# Fitting a minibinder to a LuxR-type helix-turn-helix domain

A phenylalanine sits on one of the target's helices, about a turn past a proline, in a neighbourhood rich in arginines. That is our site, on an HTH LuxR-type domain-containing protein from Comamonas testosteroni.

Target sequence: MLRERFKSLTPREFEALRYYVRGGSLAEIAERLNRSIKTVGSQKMTAMRKLEAKSNQELMAFCLNSGMFHQ

Starting minibinder, 86 residues: SEEELLKIAKEIIKEVAKGRTDDQLDKTVEEVKEKFKERMEKEKGKKLSDEEIDEVWEDIFPFTIMMIIRVEEKNEEELLAKKKNQ

Backbone model:
């Protein structure tokens, strides 16, 4: 069920989540990826919607429990 | 099996993503998928429909994307190290 939701994410959404899970602020992620904070924020928000995560804490739990963000 | 499919994807990523950086992520993903399709057709001995490939690709997609991201990140770190040493 949760794994199926991850299949709907784009590569850029995965990328934003990877850095977010590693503790990056939106500003740090934007700087790392050479994108605007608005773009990174939108990618994270879209990913949260697709995963049906209702909070940053729930998003983090979904990512860590998925096994896909290890390492 | 999923393990075998991921092993094949890893081999393709090493070839396709060599020397690539984050700005190429979307293009790299498209190229890896195409090579994966070619590899699956070779192993099955027949052409596969887009639907057949998409089904298999979808099963490994999240892990494959994460592997590509990691490879391109490492490539960028190596490039920065070269520039700093020049």
């Amino acid at each position: 069920m949760l794994r199926e939701r991850f299949k709907s994410l784009t590569p850029r959404e995965f990328e934003a989540l990877r850095y977010y899970v590693r503790g990056g602020s939106l500003a740090e992620i934007a700087e790392r990826l050479n994108r605007s904070i608005k773009t990174v924020g939108s990618q994270k928000m879209t990913a949260m919607r697709k995963l049906e995560a209702k909070s940053n804490q729930e998003l983090m739990a979904f990512c860590l429990n998925s096994g896909m963000f290890h390492q | 099996s999923e393990e075998e499919l991921l092993k094949i994807a890893k081999e393709i990523i090493k070839e396709v993503a060599k020397g690539r950086t984050d700005d190429q992520l979307d293009k790299t993903v498209e190229e890896v998928k195409e090579k994966f399709k070619e590899r699956m057709e070779k192993e099955k001995g027949k052409k596969l429909s887009d639907e057949e490939i998409d089904e298999v690709w979808e099963d490994i997609f999240p892990f494959t994307i994460m592997m590509i991201i990691r490879v391109e990140e490492k490539n960028e770190e190596e490039l920065l190290a070269k520039k700093k040493n020049q």

Every structure and binding outcome here is computed, and none is measured. Each mutant is built on the best design so far, the incumbent, and replaces it only if predicted to bind better. Mutations always refer to the binder.

## 1. D23E/E58Q

Q: What do two conservative mutations, D23E in a loop and E58Q in helix 3, do?

A: The mutant is predicted to bind worse. In the starting design, Asp23 only grazes the target's Arg12, and Glu58 its Lys7. The mutant has no reliable pose, which such faint contacts do not explain.

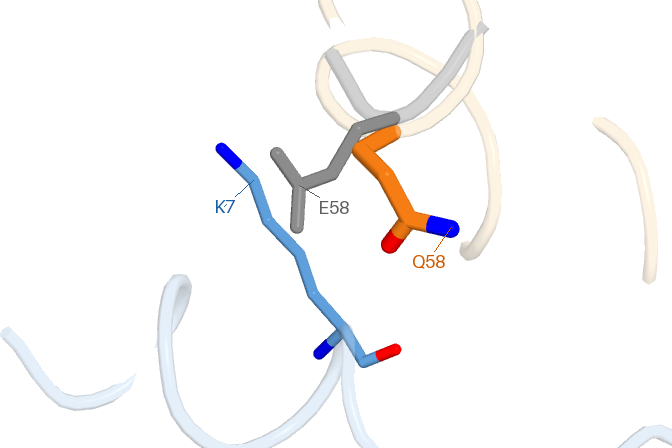
E58Q beside the target's Lys7, with the old side chain in gray, the new one in orange and target residues in blue. Only one of the repeated predictions is pictured each time, with dashes for its possible hydrogen bonds; the text counts only contacts that most of the models share.

## 2. I69S

Q: How does I69S, in helix 3, fare?

A: It is predicted to weaken binding sharply. Ile69 rests against the target's Phe14, Glu15 and Arg18, and with serine the model cannot place the binder with confidence. A small polar side chain probably leaves the ring and the neighbouring carbon chains uncovered.

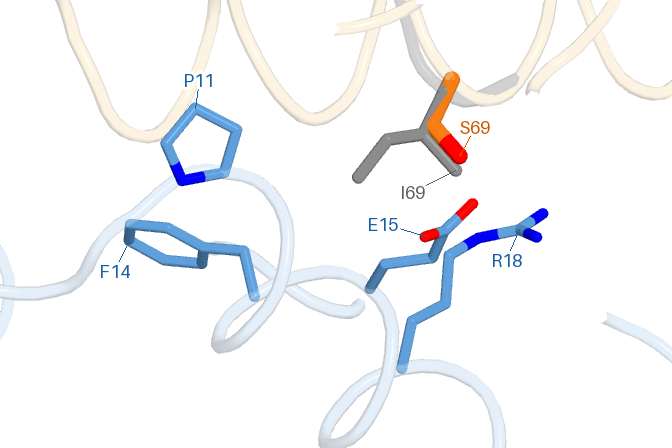
I69S laid onto the incumbent's pose, near the target's Phe14, Glu15 and Arg18.

## 3. D22Y/D26A

Q: What happens when D22Y/D26A replaces two aspartates?

A: The mutant is far less likely to bind, by the model. Loop residue Asp22 and helix 2 residue Asp26 both form salt bridges with the target's Arg12, and Asp22 adds a backbone hydrogen bond. No dependable pose remains. Removing both charges is a plausible cause, though tyrosine's bulk could also matter.

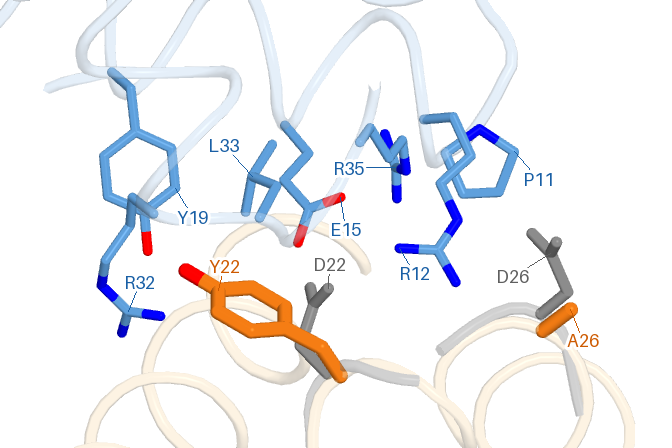
D22Y/D26A laid onto the incumbent's pose, around the target's Arg12 and Glu15.

## 4. P62M

Q: What comes of P62M, which swaps out a proline in helix 3?

A: This mutant is predicted to bind much worse. Pro62 nestles among the target's Phe6, Lys7, Phe14 and Met68, whereas the methionine version finds no convincing placement. Both residues are nonpolar, so proline's compact shape or its constraint on the backbone may be what counts.

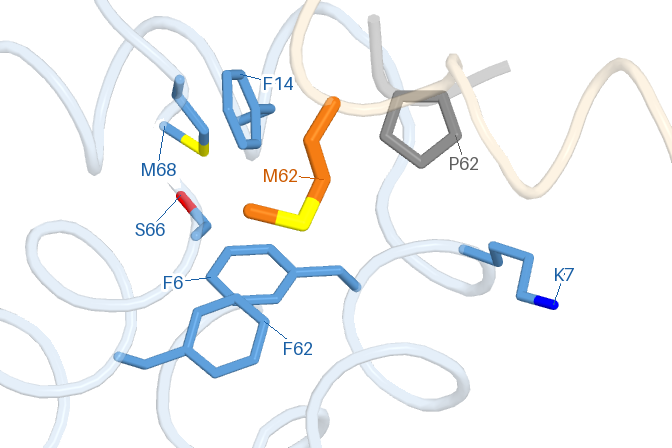
P62M near the target's Phe6, Lys7, Phe14 and Met68.

## 5. D22S/R70D

Q: How does D22S in the loop combine with R70D in helix 3?

A: The pair is predicted to strengthen binding and becomes the incumbent. The binder's Arg70 hydrogen-bonds to the target's backbone near the C-terminus, but sits close to the like-charged Arg18. Asp70 trades those bonds for a salt bridge with Arg18.

Ser22 gives up the salt bridge to the target's Arg12 but keeps the backbone hydrogen bond, and the binder's Asp23 gains one too. Serine also removes a negative charge near the target's Glu15. Relief of repulsion at either place could account for the gain.

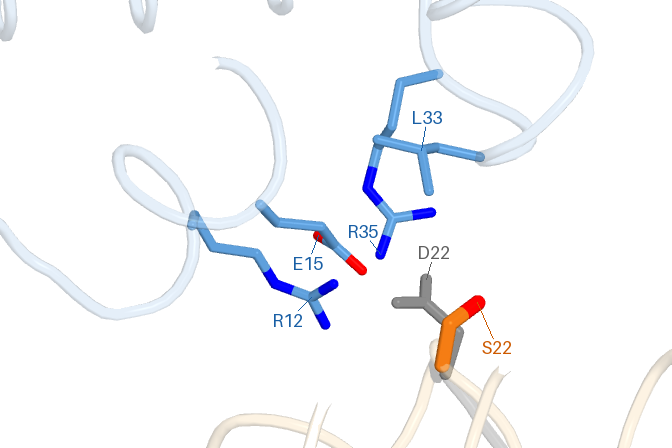
D22S near the target's Arg12 and Glu15.

## 6. D59E

Q: What does D59E, a one-carbon extension in helix 3, do?

A: Predicted binding is about the same, so the incumbent stays. Aspartate and glutamate each form a salt bridge with the target's Lys7, whose flexible side chain can presumably accommodate either length.

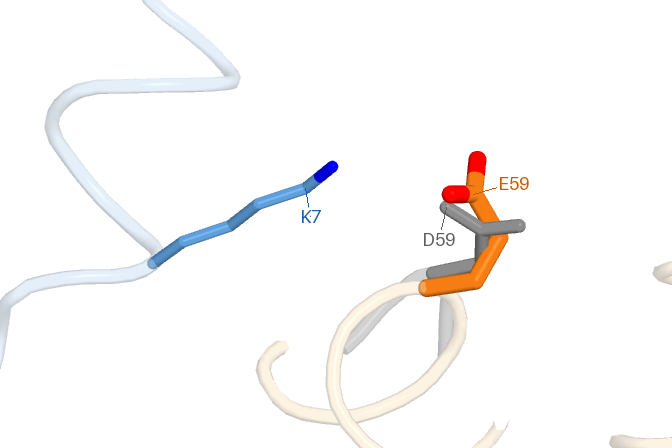
D59E beside the target's Lys7.

## 7. P62N/F63M/E73N/E77R

Q: How does helix 3 respond to P62N/F63M/E73N/E77R?

A: By the model, this mutant is much less likely to bind. In the incumbent, Pro62 and Phe63 both touch the target's Met68. Glu73 pairs with the target's Arg18 and Arg22 and hydrogen-bonds to its Tyr19, while Glu77 just brushes its Arg32. The mutant's pose is unresolved. Losing acids opposite arginines looks costly, but no single mutation can be blamed.

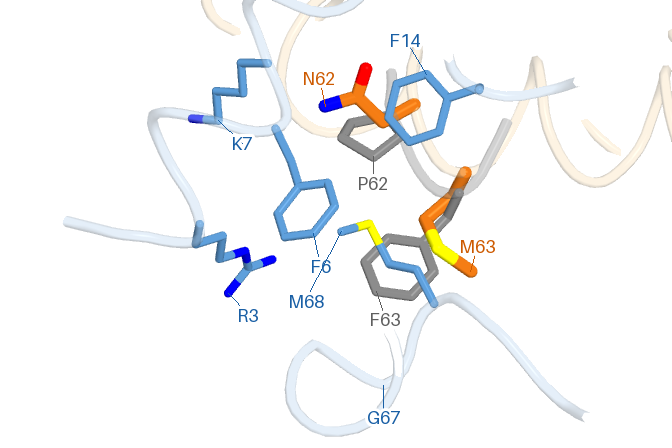
P62N/F63M laid onto the incumbent's pose, near the target's Phe6, Phe14 and Met68.

## 8. S22R/P62N

Q: What about pairing P62N with S22R?

A: Together they are predicted to weaken binding greatly, and no trustworthy pose emerges. The incumbent's Ser22 bonds through the backbone to the target's Arg12, so an arginine here may bring two positive charges together. The mutant also gives up the proline that lies against the target's Phe14 and Met68.

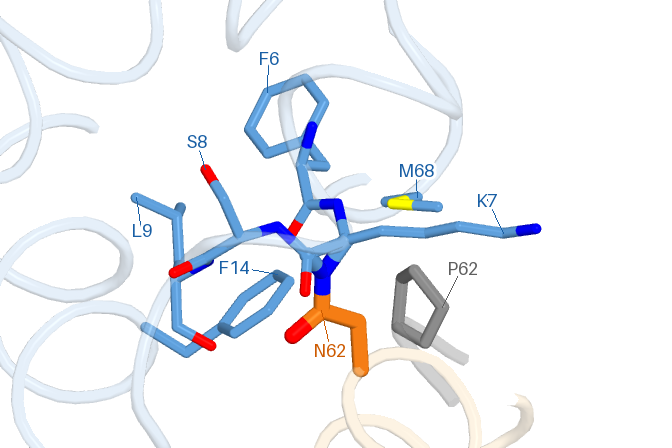
P62N near the target's Phe6, Lys7, Phe14 and Met68.

## 9. L25K/P62E/F63L/E76D

Q: What is the effect of L25K/P62E/F63L/E76D, spanning helices 2 and 3?

A: The mutant is predicted to bind far worse. The incumbent's Leu25 leans on the target's Pro11, Arg12 and Glu15, Pro62 and Phe63 cover its Met68, and Glu76 barely reaches its Arg32. The model settles on no firm pose. Putting charges at two packing positions is a reasonable suspect, though the effects are entangled.

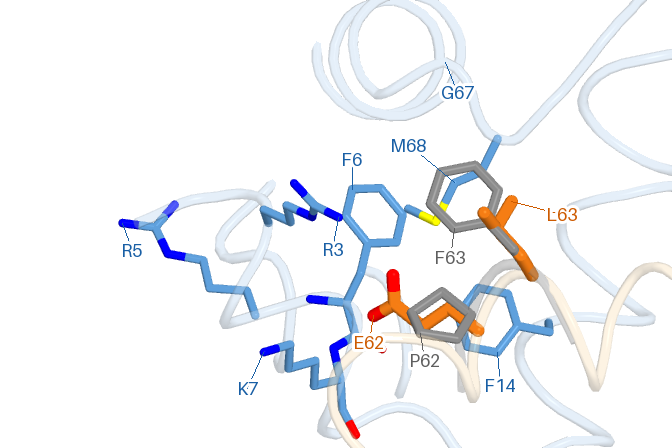
P62E/F63L laid onto the incumbent's pose, near the target's Lys7, Phe14 and Met68.

## 10. L25I/E76D

Q: How does the chemically milder L25I/E76D do?

A: It is less likely to bind, by the model. Ile25 still touches the target's Pro11 and Glu15 but loses Arg12, and Asp76 drops the faint contact with the target's Arg32. Elsewhere, Ser22 loses its hydrogen bond to Arg12, and Pro62 its contact with the target's Phe14. Isoleucine's earlier branching may shift the fit, although it is not tested alone.

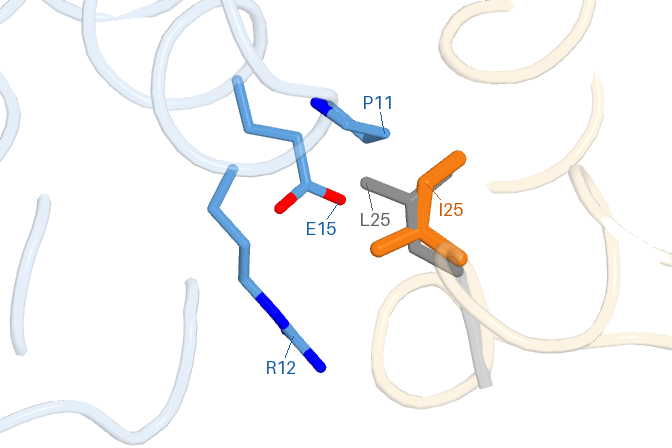
L25I against the target's Pro11, Arg12 and Glu15.

## 11. P62R/I69N/E73M/E77Q

Q: What follows from P62R/I69N/E73M/E77Q, all in helix 3?

A: The set is predicted to weaken binding severely, and the pose is uncertain. Pro62 and Ile69, which both contact the target's Phe14, become charged and polar respectively. Met73 cannot make glutamate's salt bridges to the target's Arg18 and Arg22, and Gln77 removes an acid near its Arg32. Several of these could contribute.

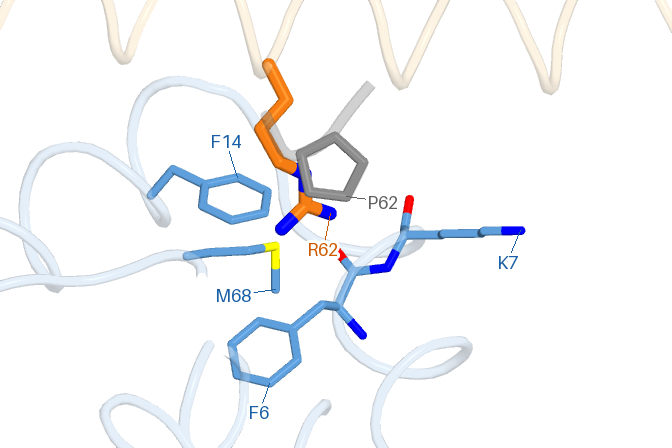
P62R laid onto the incumbent's pose, near the target's Phe6, Lys7, Phe14 and Met68.

## 12. P62N

Q: What does P62N do on its own?

A: It is predicted to bind worse. Asn62 keeps contact with the target's Phe14 and Met68 and picks up Phe6, but leaves Lys7, and the binder's Asp59 loses its salt bridge to that lysine. Asparagine seems to fit, yet support its neighbours less well than proline. The larger drops in mutants 7 and 8 suggest that their other mutations add harm.

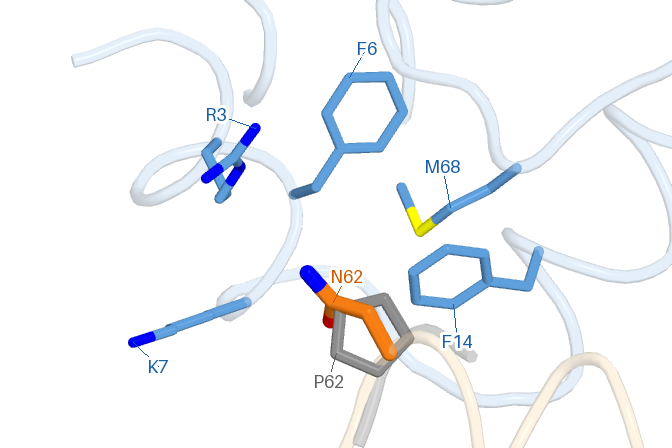
P62N among the target's Phe6, Lys7, Phe14 and Met68.

## 13. K10E/D70E

Q: What happens with K10E in helix 1 and D70E in helix 3?

A: The mutant is about as likely to bind as the incumbent, by the model, and is not kept. Position 10 has no steady target contact either way. Glu70 preserves the salt bridge to the target's Arg18 and also packs against it, suggesting that charge matters more here than length.

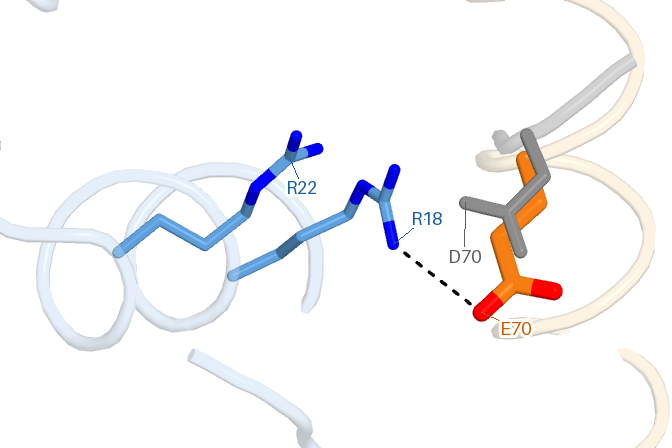
D70E near the target's Arg18 and Arg22.

## 14. D26A

Q: How does D26A fare by itself?

A: It is predicted to weaken binding drastically. Asp26 provides the incumbent's remaining salt bridge to the target's Arg12, and alanine leaves the model without a credible pose. This charge pair appears to anchor helix 2, and its loss may also explain much of mutant 3's result.

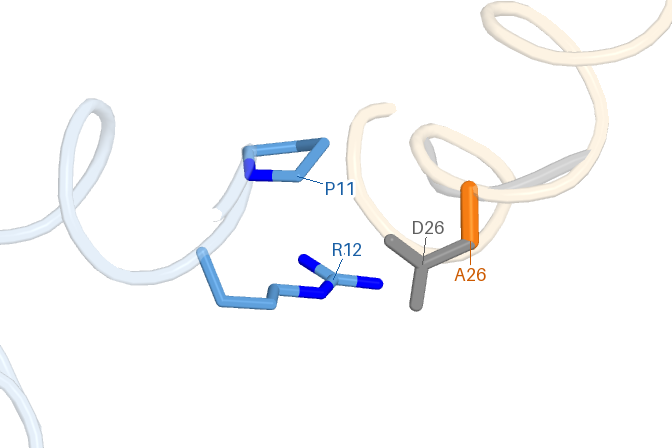
D26A laid onto the incumbent's pose, near the target's Pro11 and Arg12.

## 15. I69L

Q: What does I69L, an exchange of isomers, do?

A: The mutant is predicted to bind far better and is the new incumbent. Leu69 touches the same target residues as isoleucine: Phe14, Glu15 and Arg18. The one new feature, the binder's Glu72 approaching the like-charged Glu15, hardly explains a gain. Leucine may fit the surface more closely, and it generally favors helices more than isoleucine does.

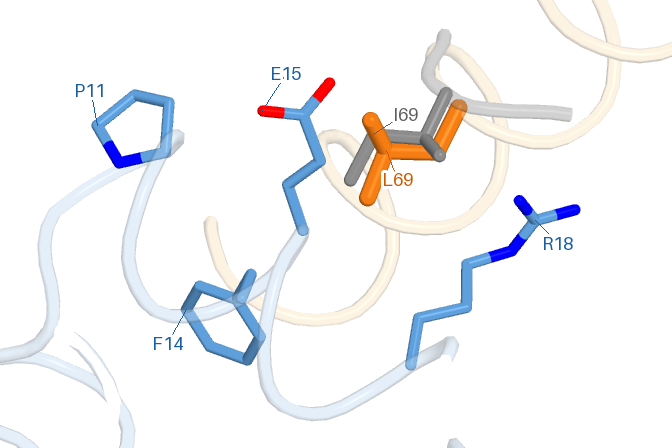
I69L against the target's Phe14, Glu15 and Arg18.

## 16. D23M/F61M/L69F/E73D

Q: Where does D23M/F61M/L69F/E73D land?

A: It is much less likely to bind, by the model. Met23 skims the target's Arg12, as aspartate does. Met61 keeps the target's Phe14 but trades Pro11 for Lys7, and the binder's Phe69 has the same partners as leucine. The shorter Asp73 still pairs with the target's Arg18 and Arg22, but no longer packs against Arg18 or reaches Arg32. Reduced reach or a bulky ring at 69 might contribute, though these modest contact changes leave the size of the drop unexplained.

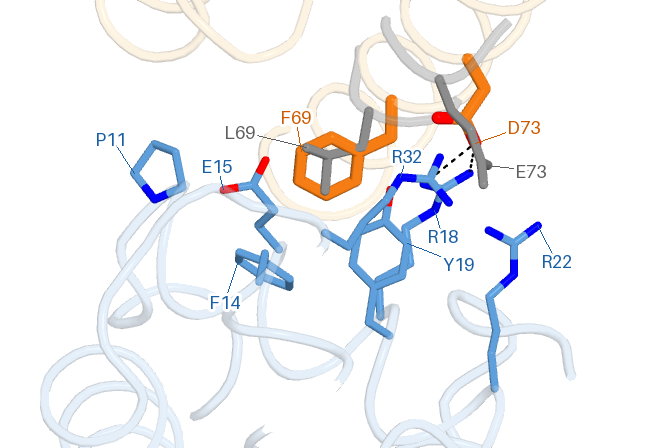
E73D and L69F near the target's Phe14, Arg18, Arg22 and Arg32.

## 17. L25K

Q: What is the effect of L25K alone?

A: This mutant is predicted to bind much worse, with no well-defined pose. Lysine replaces the leucine lying across the target's Pro11, Arg12 and Glu15. It probably packs less well and brings a positive charge close to Arg12, which the nearby Glu15 does not appear to offset.

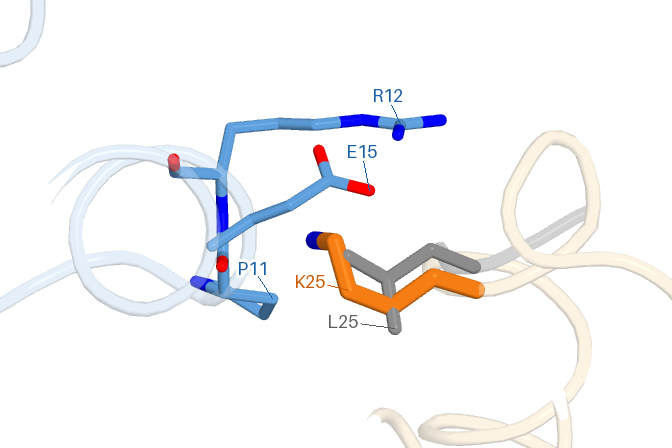
L25K laid onto the incumbent's pose, near the target's Pro11, Arg12 and Glu15.

## 18. K33R/I53F/E58Q/D59E

Q: How does K33R/I53F/E58Q/D59E, across helices 2 and 3, turn out?

A: It is more likely to bind, by the model, and takes over as incumbent. Binder positions 33 and 53 make no steady target contact before or after. Gln58 still grazes the target's Lys7, and Glu59 keeps the salt bridge to it. The contacts do not explain the gain. An effect on the binder's own fold is possible, but no one mutation can take the credit.

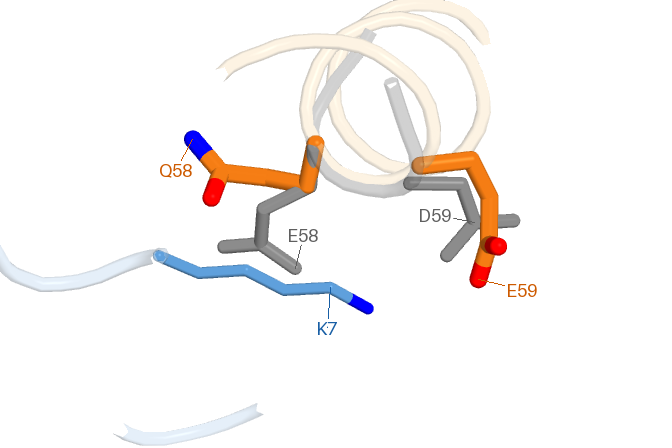
D59E and E58Q beside the target's Lys7.

## 19. P62E/E76Q

Q: What does P62E/E76Q, adding one acid and removing another, do?

A: The pair is predicted to weaken binding, so the incumbent stays. Glu62 forms salt bridges with the target's Arg3 and Lys7 and keeps Phe14 and Met68, but loses Phe6. Binder residues Ser22, Gln58 and Glu59 gain hydrogen bonds.

However, Glu59 loses its salt bridge to Lys7, Phe61 leaves the target's Pro11, and Gln76 gives up the salt bridge that Glu76 makes with the target's Arg32. The new polar contacts apparently do not cover these losses.

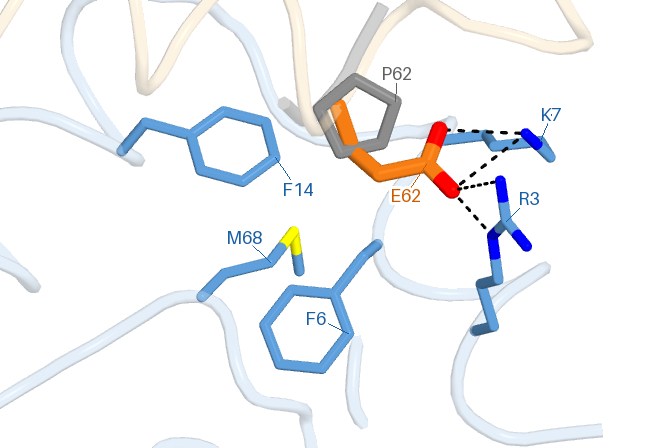
P62E among the target's Arg3, Phe6, Lys7, Phe14 and Met68.

## What this target wants from a binder

The best design is mutant 18, carrying D22S/K33R/I53F/E58Q/D59E/I69L/R70D. It is predicted to bind far better than the start, with a confidently modelled interface.

Final sequence: SEEELLKIAKEIIKEVAKGRTSDQLDKTVEEVREKFKERMEKEKGKKLSDEEFDEVWQEIFPFTIMMILDVEEKNEEELLAKKKNQ

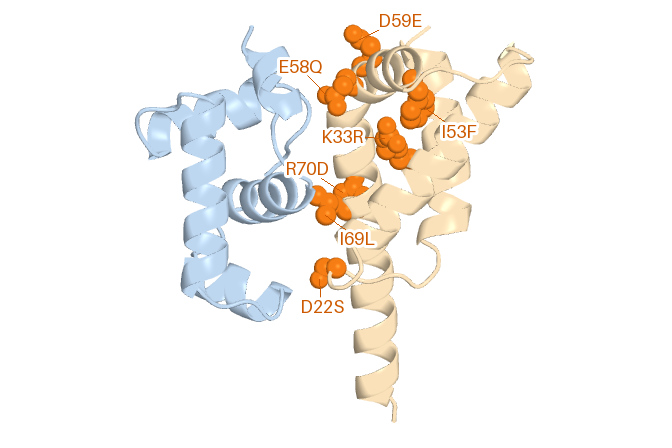
The final complex, with the target in pale blue, the binder in pale orange and side chains that differ from the start as orange spheres.

The predictions favor a nonpolar centre around the target's Phe14, supplied by the binder's Phe61, Pro62, Ile65, Met66 and Leu69. The binder's Phe63 extends it to the target's Met68, while Leu25 and Val29 cover the target's Pro11. Shape seems to matter: leucine is the best residue tried at 25 and 69, and every mutant replacing Pro62 is predicted to bind worse.

Around that centre, the predictions favor acids facing the target's positive charges. The binder's Asp26 meets Arg12, Glu59 meets Lys7, Asp70 meets Arg18, Glu73 meets Arg18 and Arg22, and Glu76 meets Arg32. The evidence is most direct for Asp26, as 73 and 76 change only alongside other positions. Either acid appears to serve at 59 and 70, and a small neutral serine suits 22.

The model argues against removing the acid at 26, putting lysine at 25 or serine at 69, and probably against placing arginines opposite the target's own. It also gives little reason to trade well-fitted packing for extra salt bridges.